# Reshaping a nanobody's loops against TOM20

The nanobody covered a helical face of TOM20, a receptor for mitochondrial protein import, where a hydrophobic patch lay beside a strip of glutamines and glutamates. All structures and rankings here were computed, so every statement about binding is a prediction, not a measurement.

Target: MIGLPDLKDVEAVQKFFLEEVQLGEELLARGDYEKGVDHLSNAVSVCGQPQQLLQVLQQTLPHPVFQMLIQRLPAVRQRFLAGMTAQNLVEDDVE

Starting nanobody: QVQLVESGGGLVQTGDSLRLSCAASGRSLSDYYVGWFRQAPGKERELVAAILGRLGFAYYADFAKGRFTISRDNAKNMLYLRMSSLKPEDTAVYYCAAKDPSRRGFGAEDFAYWGQGTQVTVSS

Folding the sequences together gives this model.
């Protein structure tokens, strides 16, 4: 579904996180709340300190947009967990 | 377009605190994504912390979490990095940097504007 970074590569995860926050913010600024929330949900799902990010988002987003983000987080986190499992199964023999 | 000048570096001891300042001129820092990088001898520049866009979220590299605080004062056009519990591993030249909001990425190659750097040396 989404292009996952190599979750064992700290720099790749950092790059993914920062780019998703940037893209999410830009889409929200253009009024594309659905796509913006999707990207911000990805960012929260790989964030090492998601509580701090969620607190900022709660304070800065319109309430309905923040609720949309909260509603999507469980599904997004499940996709990342499934992707991490798939990466572990094939990481040594990827061709 | 934007000009950046760092200050506040120096020689300190392990455990000390230090505040770096970055004065911007020519353009407002609010027009850019801004952050701090550092470069230790023989290493590449690495992101220390950044302020993410209109959200104002402060992002920190793992080594900085809990010890460093980035902040921005838009009225004074200043960016700061307060460093505490400094370690010898923190010894580096610290750079203030800014990038266009349209540029994707937060690697050193993605930032177009740089200060000249300020040396921080942490002795044991």
């Amino acid at each position: 579904m989404i292009g996952l970074p190599d979750l064992k590569d700290v720099e790749a995860v950092q790059k993914f996180f920062l780019e998703e926050v940037q893209l999410g913010e830009e889409l929200l600024a253009r009024g594309d709340y659905e796509k913006g929330v999707d990207h911000l949900s990805n960012a929260v799902s790989v964030c090492g300190q998601p509580q701090q990010l969620l607190q900022v988002l709660q304070q800065t987003l319109p309430h309905p947009v923040f609720q949309m983000l909260i509603q999507r987080l469980p599904a997004v986190r499940q996709r990342f967990l499934a992707g991490m499992t798939a990466q572990n199964l094939v990481e040594d023999d990827v061709e | 377009q934007v000009q950046l000048v760092e200050s506040g570096g120096g020689l300190v001891q392990t455990g000390d605190s230090l505040r770096l300042s970055c004065a911007a001129s020519g353009r407002s820092l609010s027009d850019y994504y801004v952050g701090w990088f550092r470069q230790a001898p023989g290493k590449e520049r690495e992101l220390v912390a950044a302020i993410l866009g209109r959200l104002g979220f402060a992002y920190y590299a793992d080594f900085a979490k809990g010890r460093f605080t980035i902040s921005r004062d838009n009225a004074k056009n200043m960016l700061y990095l307060r460093m505490s519990s400094l370690k010898p591993e923190d010894t580096a030249v610290y750079y203030c940097a800014a990038k266009d909001p349209s540029r994707r990425g937060f690697g050193a190659e993605d930032f177009a504007y740089w200060g000249q750097g300020t040396q921080v040396t942490v002795s044991s």

Numbering runs sequentially along each chain, not by an antibody scheme. Initially, the nanobody's CDR2 lay across target Phe17, Leu18, Val21, Leu53, Val56 and Leu57, also hydrogen-bonding to Gln14 and Glu25. Tyr33 of CDR1 bonded to target Glu25, while CDR3 gathered around target Gln22. All substitutions were in the nanobody, and each design was compared with its parent, the best design up to then.

## R54G/L55G

R54G/L55G ranked worse. Both CDR2 residues had rested against target Glu25 and bonded to it through their backbones, with Leu55 also reaching target Leu57. The variant could not be placed reliably, perhaps because paired glycines removed packing and loosened the loop.

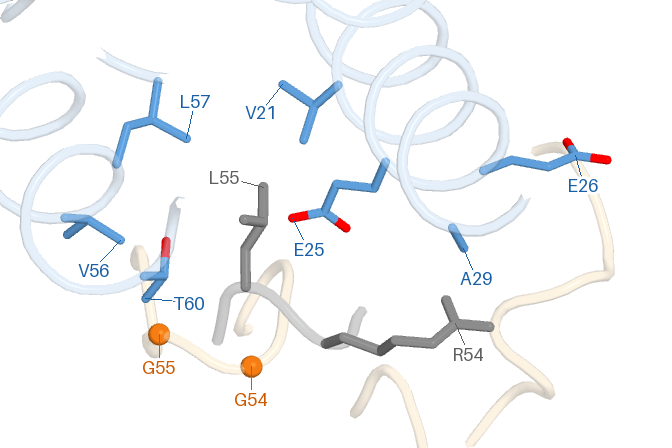
R54G/L55G near target Glu25 and Leu57, with old side chains gray, new ones orange and target residues blue. Dashes in these pictures mark polar contacts in a single prediction; a bond that most other predictions lack is treated as absent in the text.

## S102A

S102A left the ranking unchanged. In CDR3, Ser102 had only grazed target Gln22, and alanine made no lasting contact. Nanobody Arg104 gained a salt bridge to Glu26 and Gly105 a backbone bond to Gln22, without net benefit.

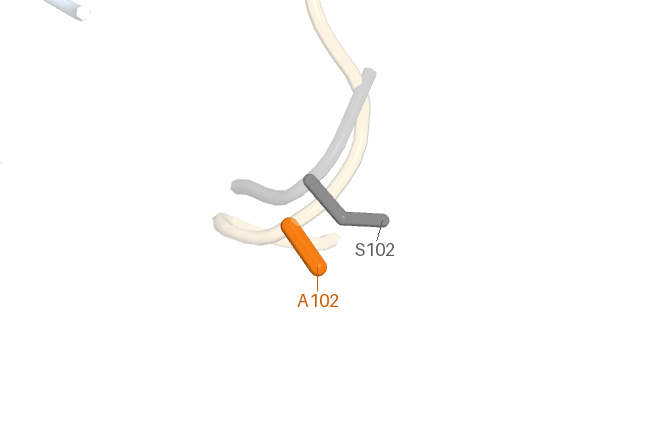
S102A, with no target residue close enough to draw.

## Y59D/S102D

Y59D/S102D ranked about level with the parent. Asp59 kept the tyrosine's hydrogen bond to target Gln14 and its contacts with Phe17 and Leu18, while Asp102 stayed peripheral. New packing elsewhere in CDR2 may have offset the missing ring.

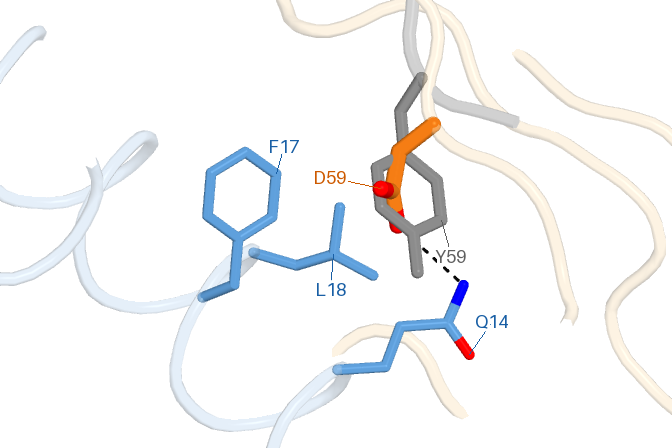
Y59D beside target Gln14, Phe17 and Leu18.

## P101Y/S102G

With P101Y/S102G the modelled interface improved, and this became the parent. Pro101's backbone bond to target Gln22 disappeared, and Tyr101 merely brushed Glu26, but the Gly102 backbone and nanobody Tyr33 both bonded to Glu26. Leu55 lost its bond to target Glu25. The pair plausibly let CDR3 settle toward Glu26, though neither substitution was tested alone.

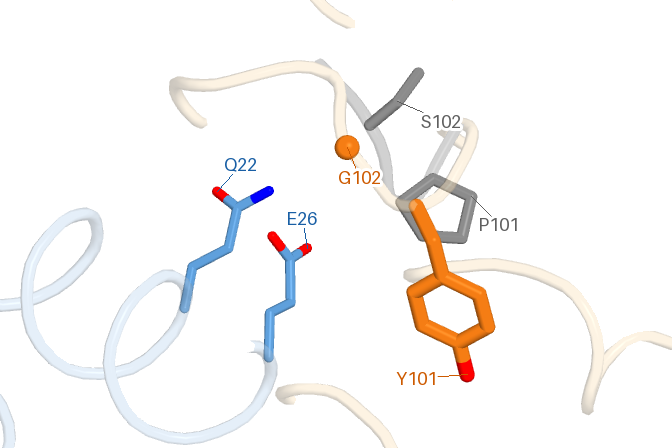
P101Y/S102G near target Gln22 and Glu26.

## G105A

G105A ranked far worse. Gly105 had lain lightly against target Glu19 and Gln22, and with alanine no dependable binding mode emerged. This CDR3 position may lack room for a methyl group, or need a backbone conformation that favors glycine.

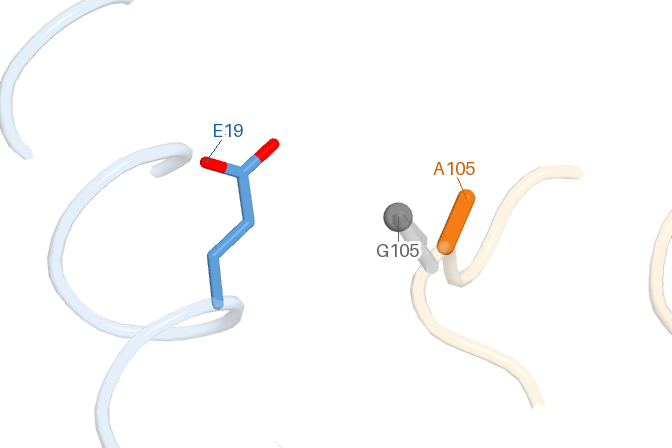
G105A next to target Glu19.

## L52I/R103N

The modelled interface deteriorated with L52I/R103N. Leu52 had touched target Leu18 and Val21, whereas isoleucine, branching closer to the backbone, reached only Val21. Asn103 preserved the backbone bond to target Gln22, making lost hydrophobic contact the likelier cause.

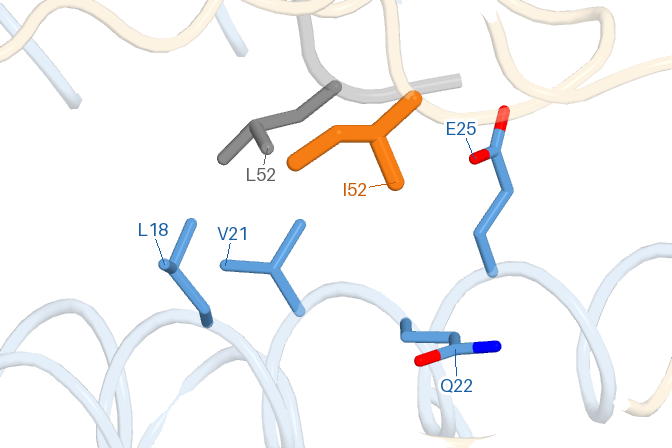
L52I among target Leu18, Val21, Gln22 and Glu25.

## G102K

G102K ranked worse. Lysine might seem suited to an acidic surface, but it only skimmed target Gln22. The bonds from the position 102 backbone and Tyr33 to target Glu26 both vanished, which apparently outweighed Leu55 regaining its bond to Glu25.

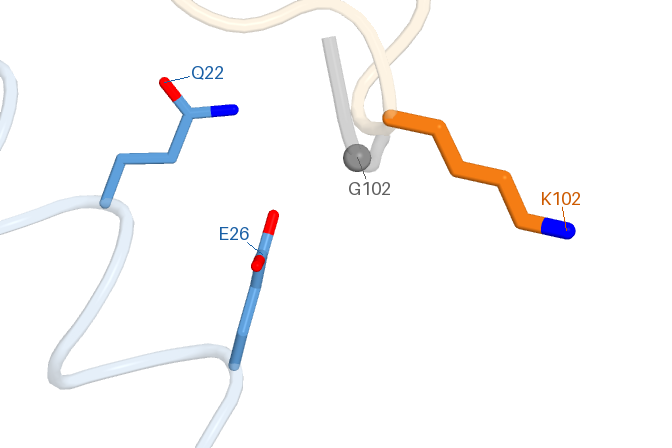
G102K near target Gln22 and Glu26.

## F57Y

F57Y ranked better and was carried forward. The CDR2 ring kept its contacts with target Phe17, Leu53 and Val56 and added Gln52. A hydroxyl probably suited this polar rim of the hydrophobic patch, although no new hydrogen bond appeared.

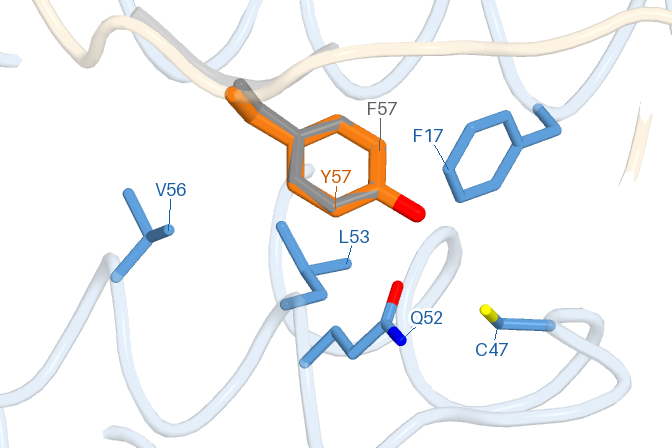
F57Y among target Phe17, Gln52, Leu53 and Val56.

## R54D

R54D made the modelled interface deteriorate. Arg54 had formed a salt bridge with target Glu25. Aspartate kept the backbone bond but brought two negative charges together, and nanobody Tyr33 lost its bond to Glu25. Repulsion was the natural explanation.

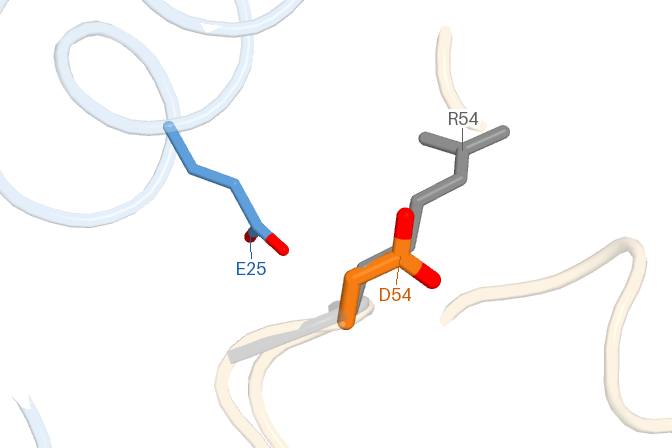
R54D beside target Glu25.

## G53A/G102Y

G53A/G102Y ranked far below the parent. Ala53 lost glycine's faint contact with target Glu25, and Tyr102 found no stable partner. Both bonds to target Glu26 went, as did Tyr57's contact with target Val56, although Tyr101 gained a backbone bond to Gln22. The Glu26 losses echoed G102K, suggesting a role for position 102 without excluding one for Ala53.

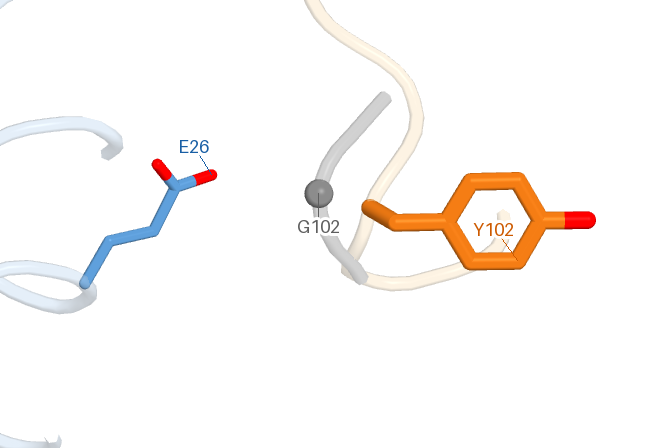
G102Y near target Glu26.

## L52F/Y59W

L52F/Y59W improved the modelled interface and became the parent. Phe52 added target Gln22 to leucine's contacts with Leu18 and Val21, while Trp59 extended from target Phe17 and Leu18 to Gln14. Nanobody Arg54 also reached Ala29. The larger rings presumably covered the helix more fully, but their contributions could not be separated.

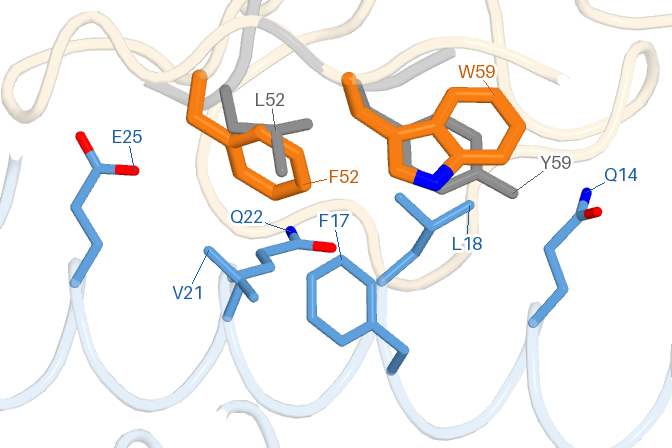
L52F/Y59W along target Gln14, Phe17, Leu18, Val21 and Gln22.

## F106H

F106H ranked worse. Histidine retained this CDR3 position's contacts with target Leu18 and Gln22 and added hydrogen bonds to Glu19 and Gln22, but Gly105 lost its backbone bond to Gln22. The new bonds apparently could not repay that loss and a more polar ring against Leu18.

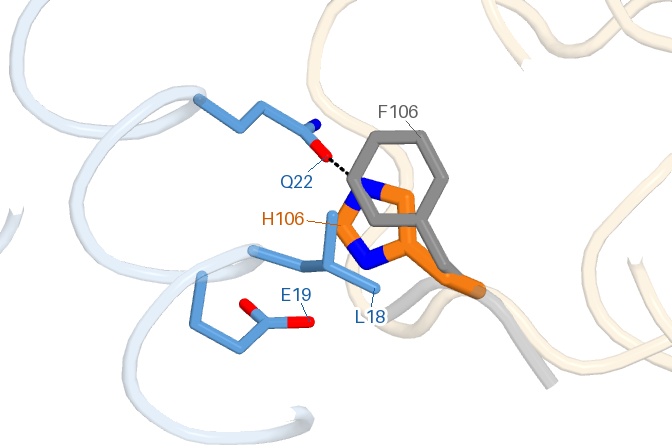
F106H beside target Leu18, Glu19 and Gln22.

## L55F/Y101G

For L55F/Y101G, the modelled interface deteriorated. Phe55 kept leucine's contacts and also reached target Leu40. Gly101 formed a backbone bond to target Gln22, while Gly102 lost its bond to Glu26. Tyr101 may therefore have shaped the loop despite its slight contact, though Phe55 could also have been responsible.

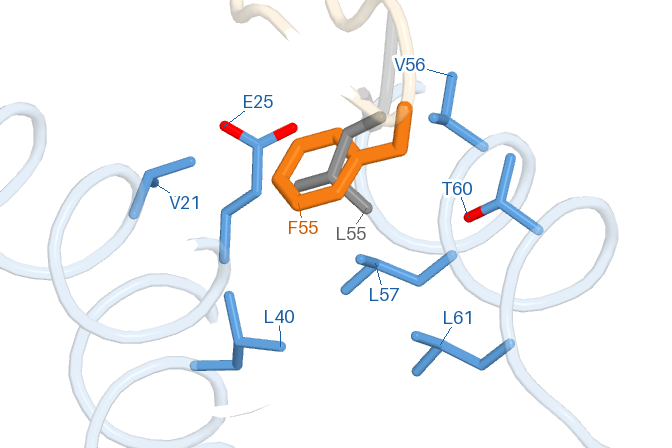
L55F among target Glu25, Leu40 and Leu57.

## L55H/Y101R

L55H/Y101R ranked far worse, and its position on the target became uncertain. Histidine put a polar ring where Leu55 had met target Leu57, and arginine replaced the tyrosine near target Glu26. Either could have unsettled the complex.

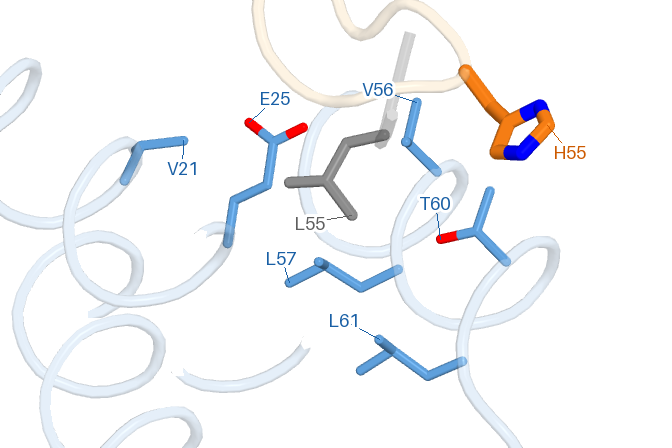
L55H laid onto the parent's pose, near target Val21, Glu25 and Leu57.

## F52N

F52N also ranked far worse, yielding no trustworthy arrangement of the complex. Phe52 had covered target Leu18, Val21 and Gln22, and a small polar amide was presumably a poor partner for this largely hydrophobic spot.

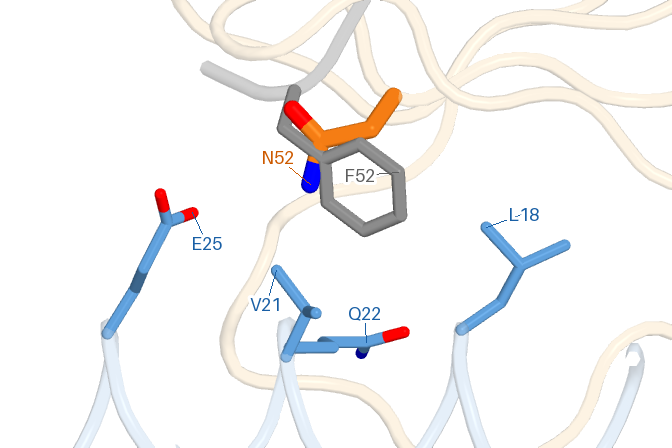
F52N facing target Leu18, Val21, Gln22 and Glu25.

## G102D/G105D

The modelled interface deteriorated sharply with G102D/G105D. These glycines had made backbone bonds to target Glu26 and Gln22, respectively, and the variant had no convincing placement. Crowding and repulsion near target Glu19 and Glu26 were both plausible. Asp102 had been tolerated in an earlier loop, whereas even alanine had been costly at 105.

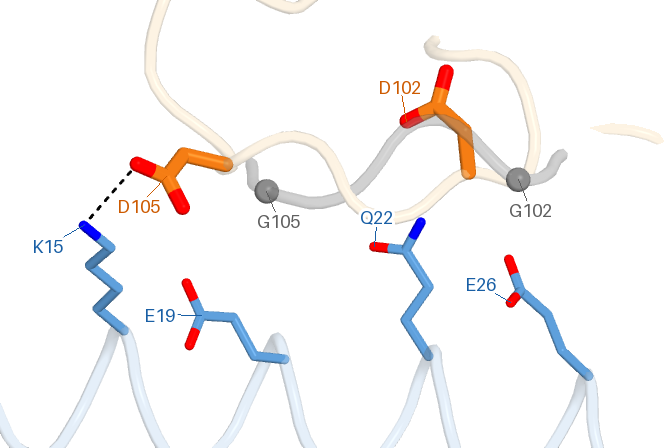
G102D/G105D near target Lys15, Glu19, Gln22 and Glu26.

## R103V

R103V made no appreciable difference to the ranking, and the parent was kept. Like arginine, valine bonded to target Gln22 through its backbone, suggesting that this side chain mattered little.

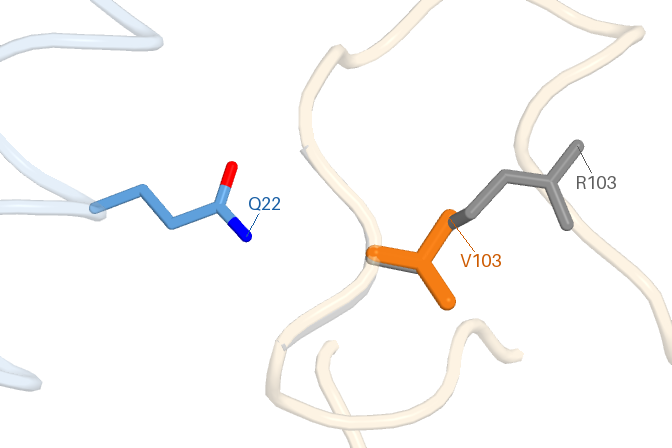
R103V beside target Gln22.

## G53P

G53P ranked better and was retained. Gly53 had scarcely met target Glu25, whereas the proline ring rested against it. Proline may also have stiffened CDR2 in a useful shape, something alanine would do less well.

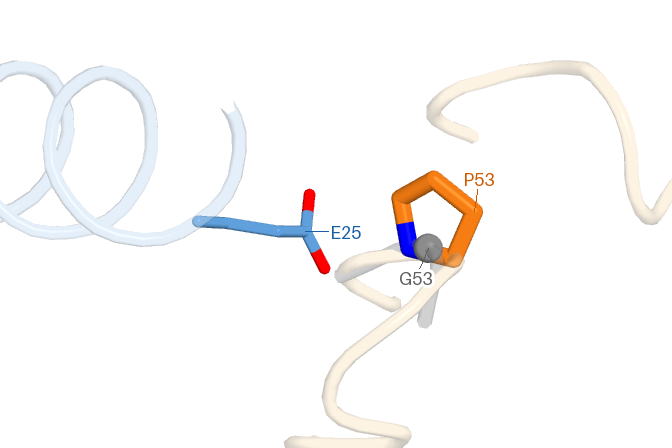
G53P against target Glu25.

## The final design

The best design carried L52F/G53P/F57Y/Y59W/P101Y/S102G. It ranked far better than the start, and its interface was predicted with confidence.

Final nanobody: QVQLVESGGGLVQTGDSLRLSCAASGRSLSDYYVGWFRQAPGKERELVAAIFPRLGYAWYADFAKGRFTISRDNAKNMLYLRMSSLKPEDTAVYYCAAKDYGRRGFGAEDFAYWGQGTQVTVSS

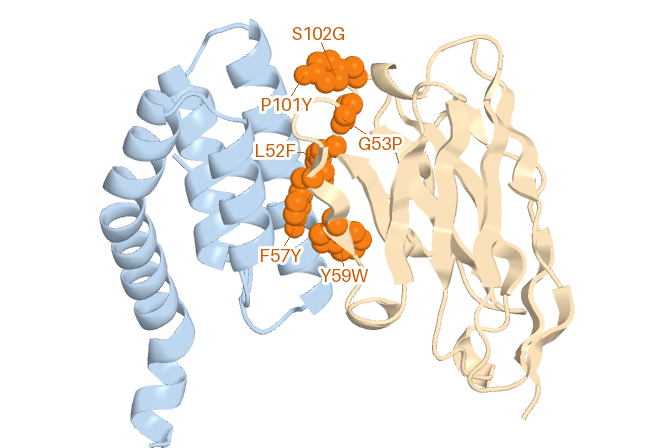
The final complex, with the target pale blue, the nanobody pale orange and substituted side chains as orange spheres.

## What the predictions favored

On the hydrophobic patch, the predictions favored aromatic cover from CDR2: Phe52 over target Leu18 and Val21, Tyr57 by target Phe17, Leu53 and Val56, and Trp59 along target Gln14 to Leu18. Nanobody Phe106 completed the cover of Leu18, and Leu55 met target Leu57, outranking every replacement, though each was tested in a pair.

Along the polar strip, they favored Pro53 and Arg54 at target Glu25, Tyr33 bonding to Glu25 and Glu26, and a CDR3 backbone able to reach Gln22 and Glu26. That meant glycine at nanobody position 105 and Tyr101 paired with Gly102, while position 103 tolerated valine.

The models argued against polar replacements at nanobody positions 52 and 106, negative charge facing target Glu25, and side chains on those two CDR3 glycines. Extra hydrogen bonds or salt bridges did not by themselves improve predicted binding.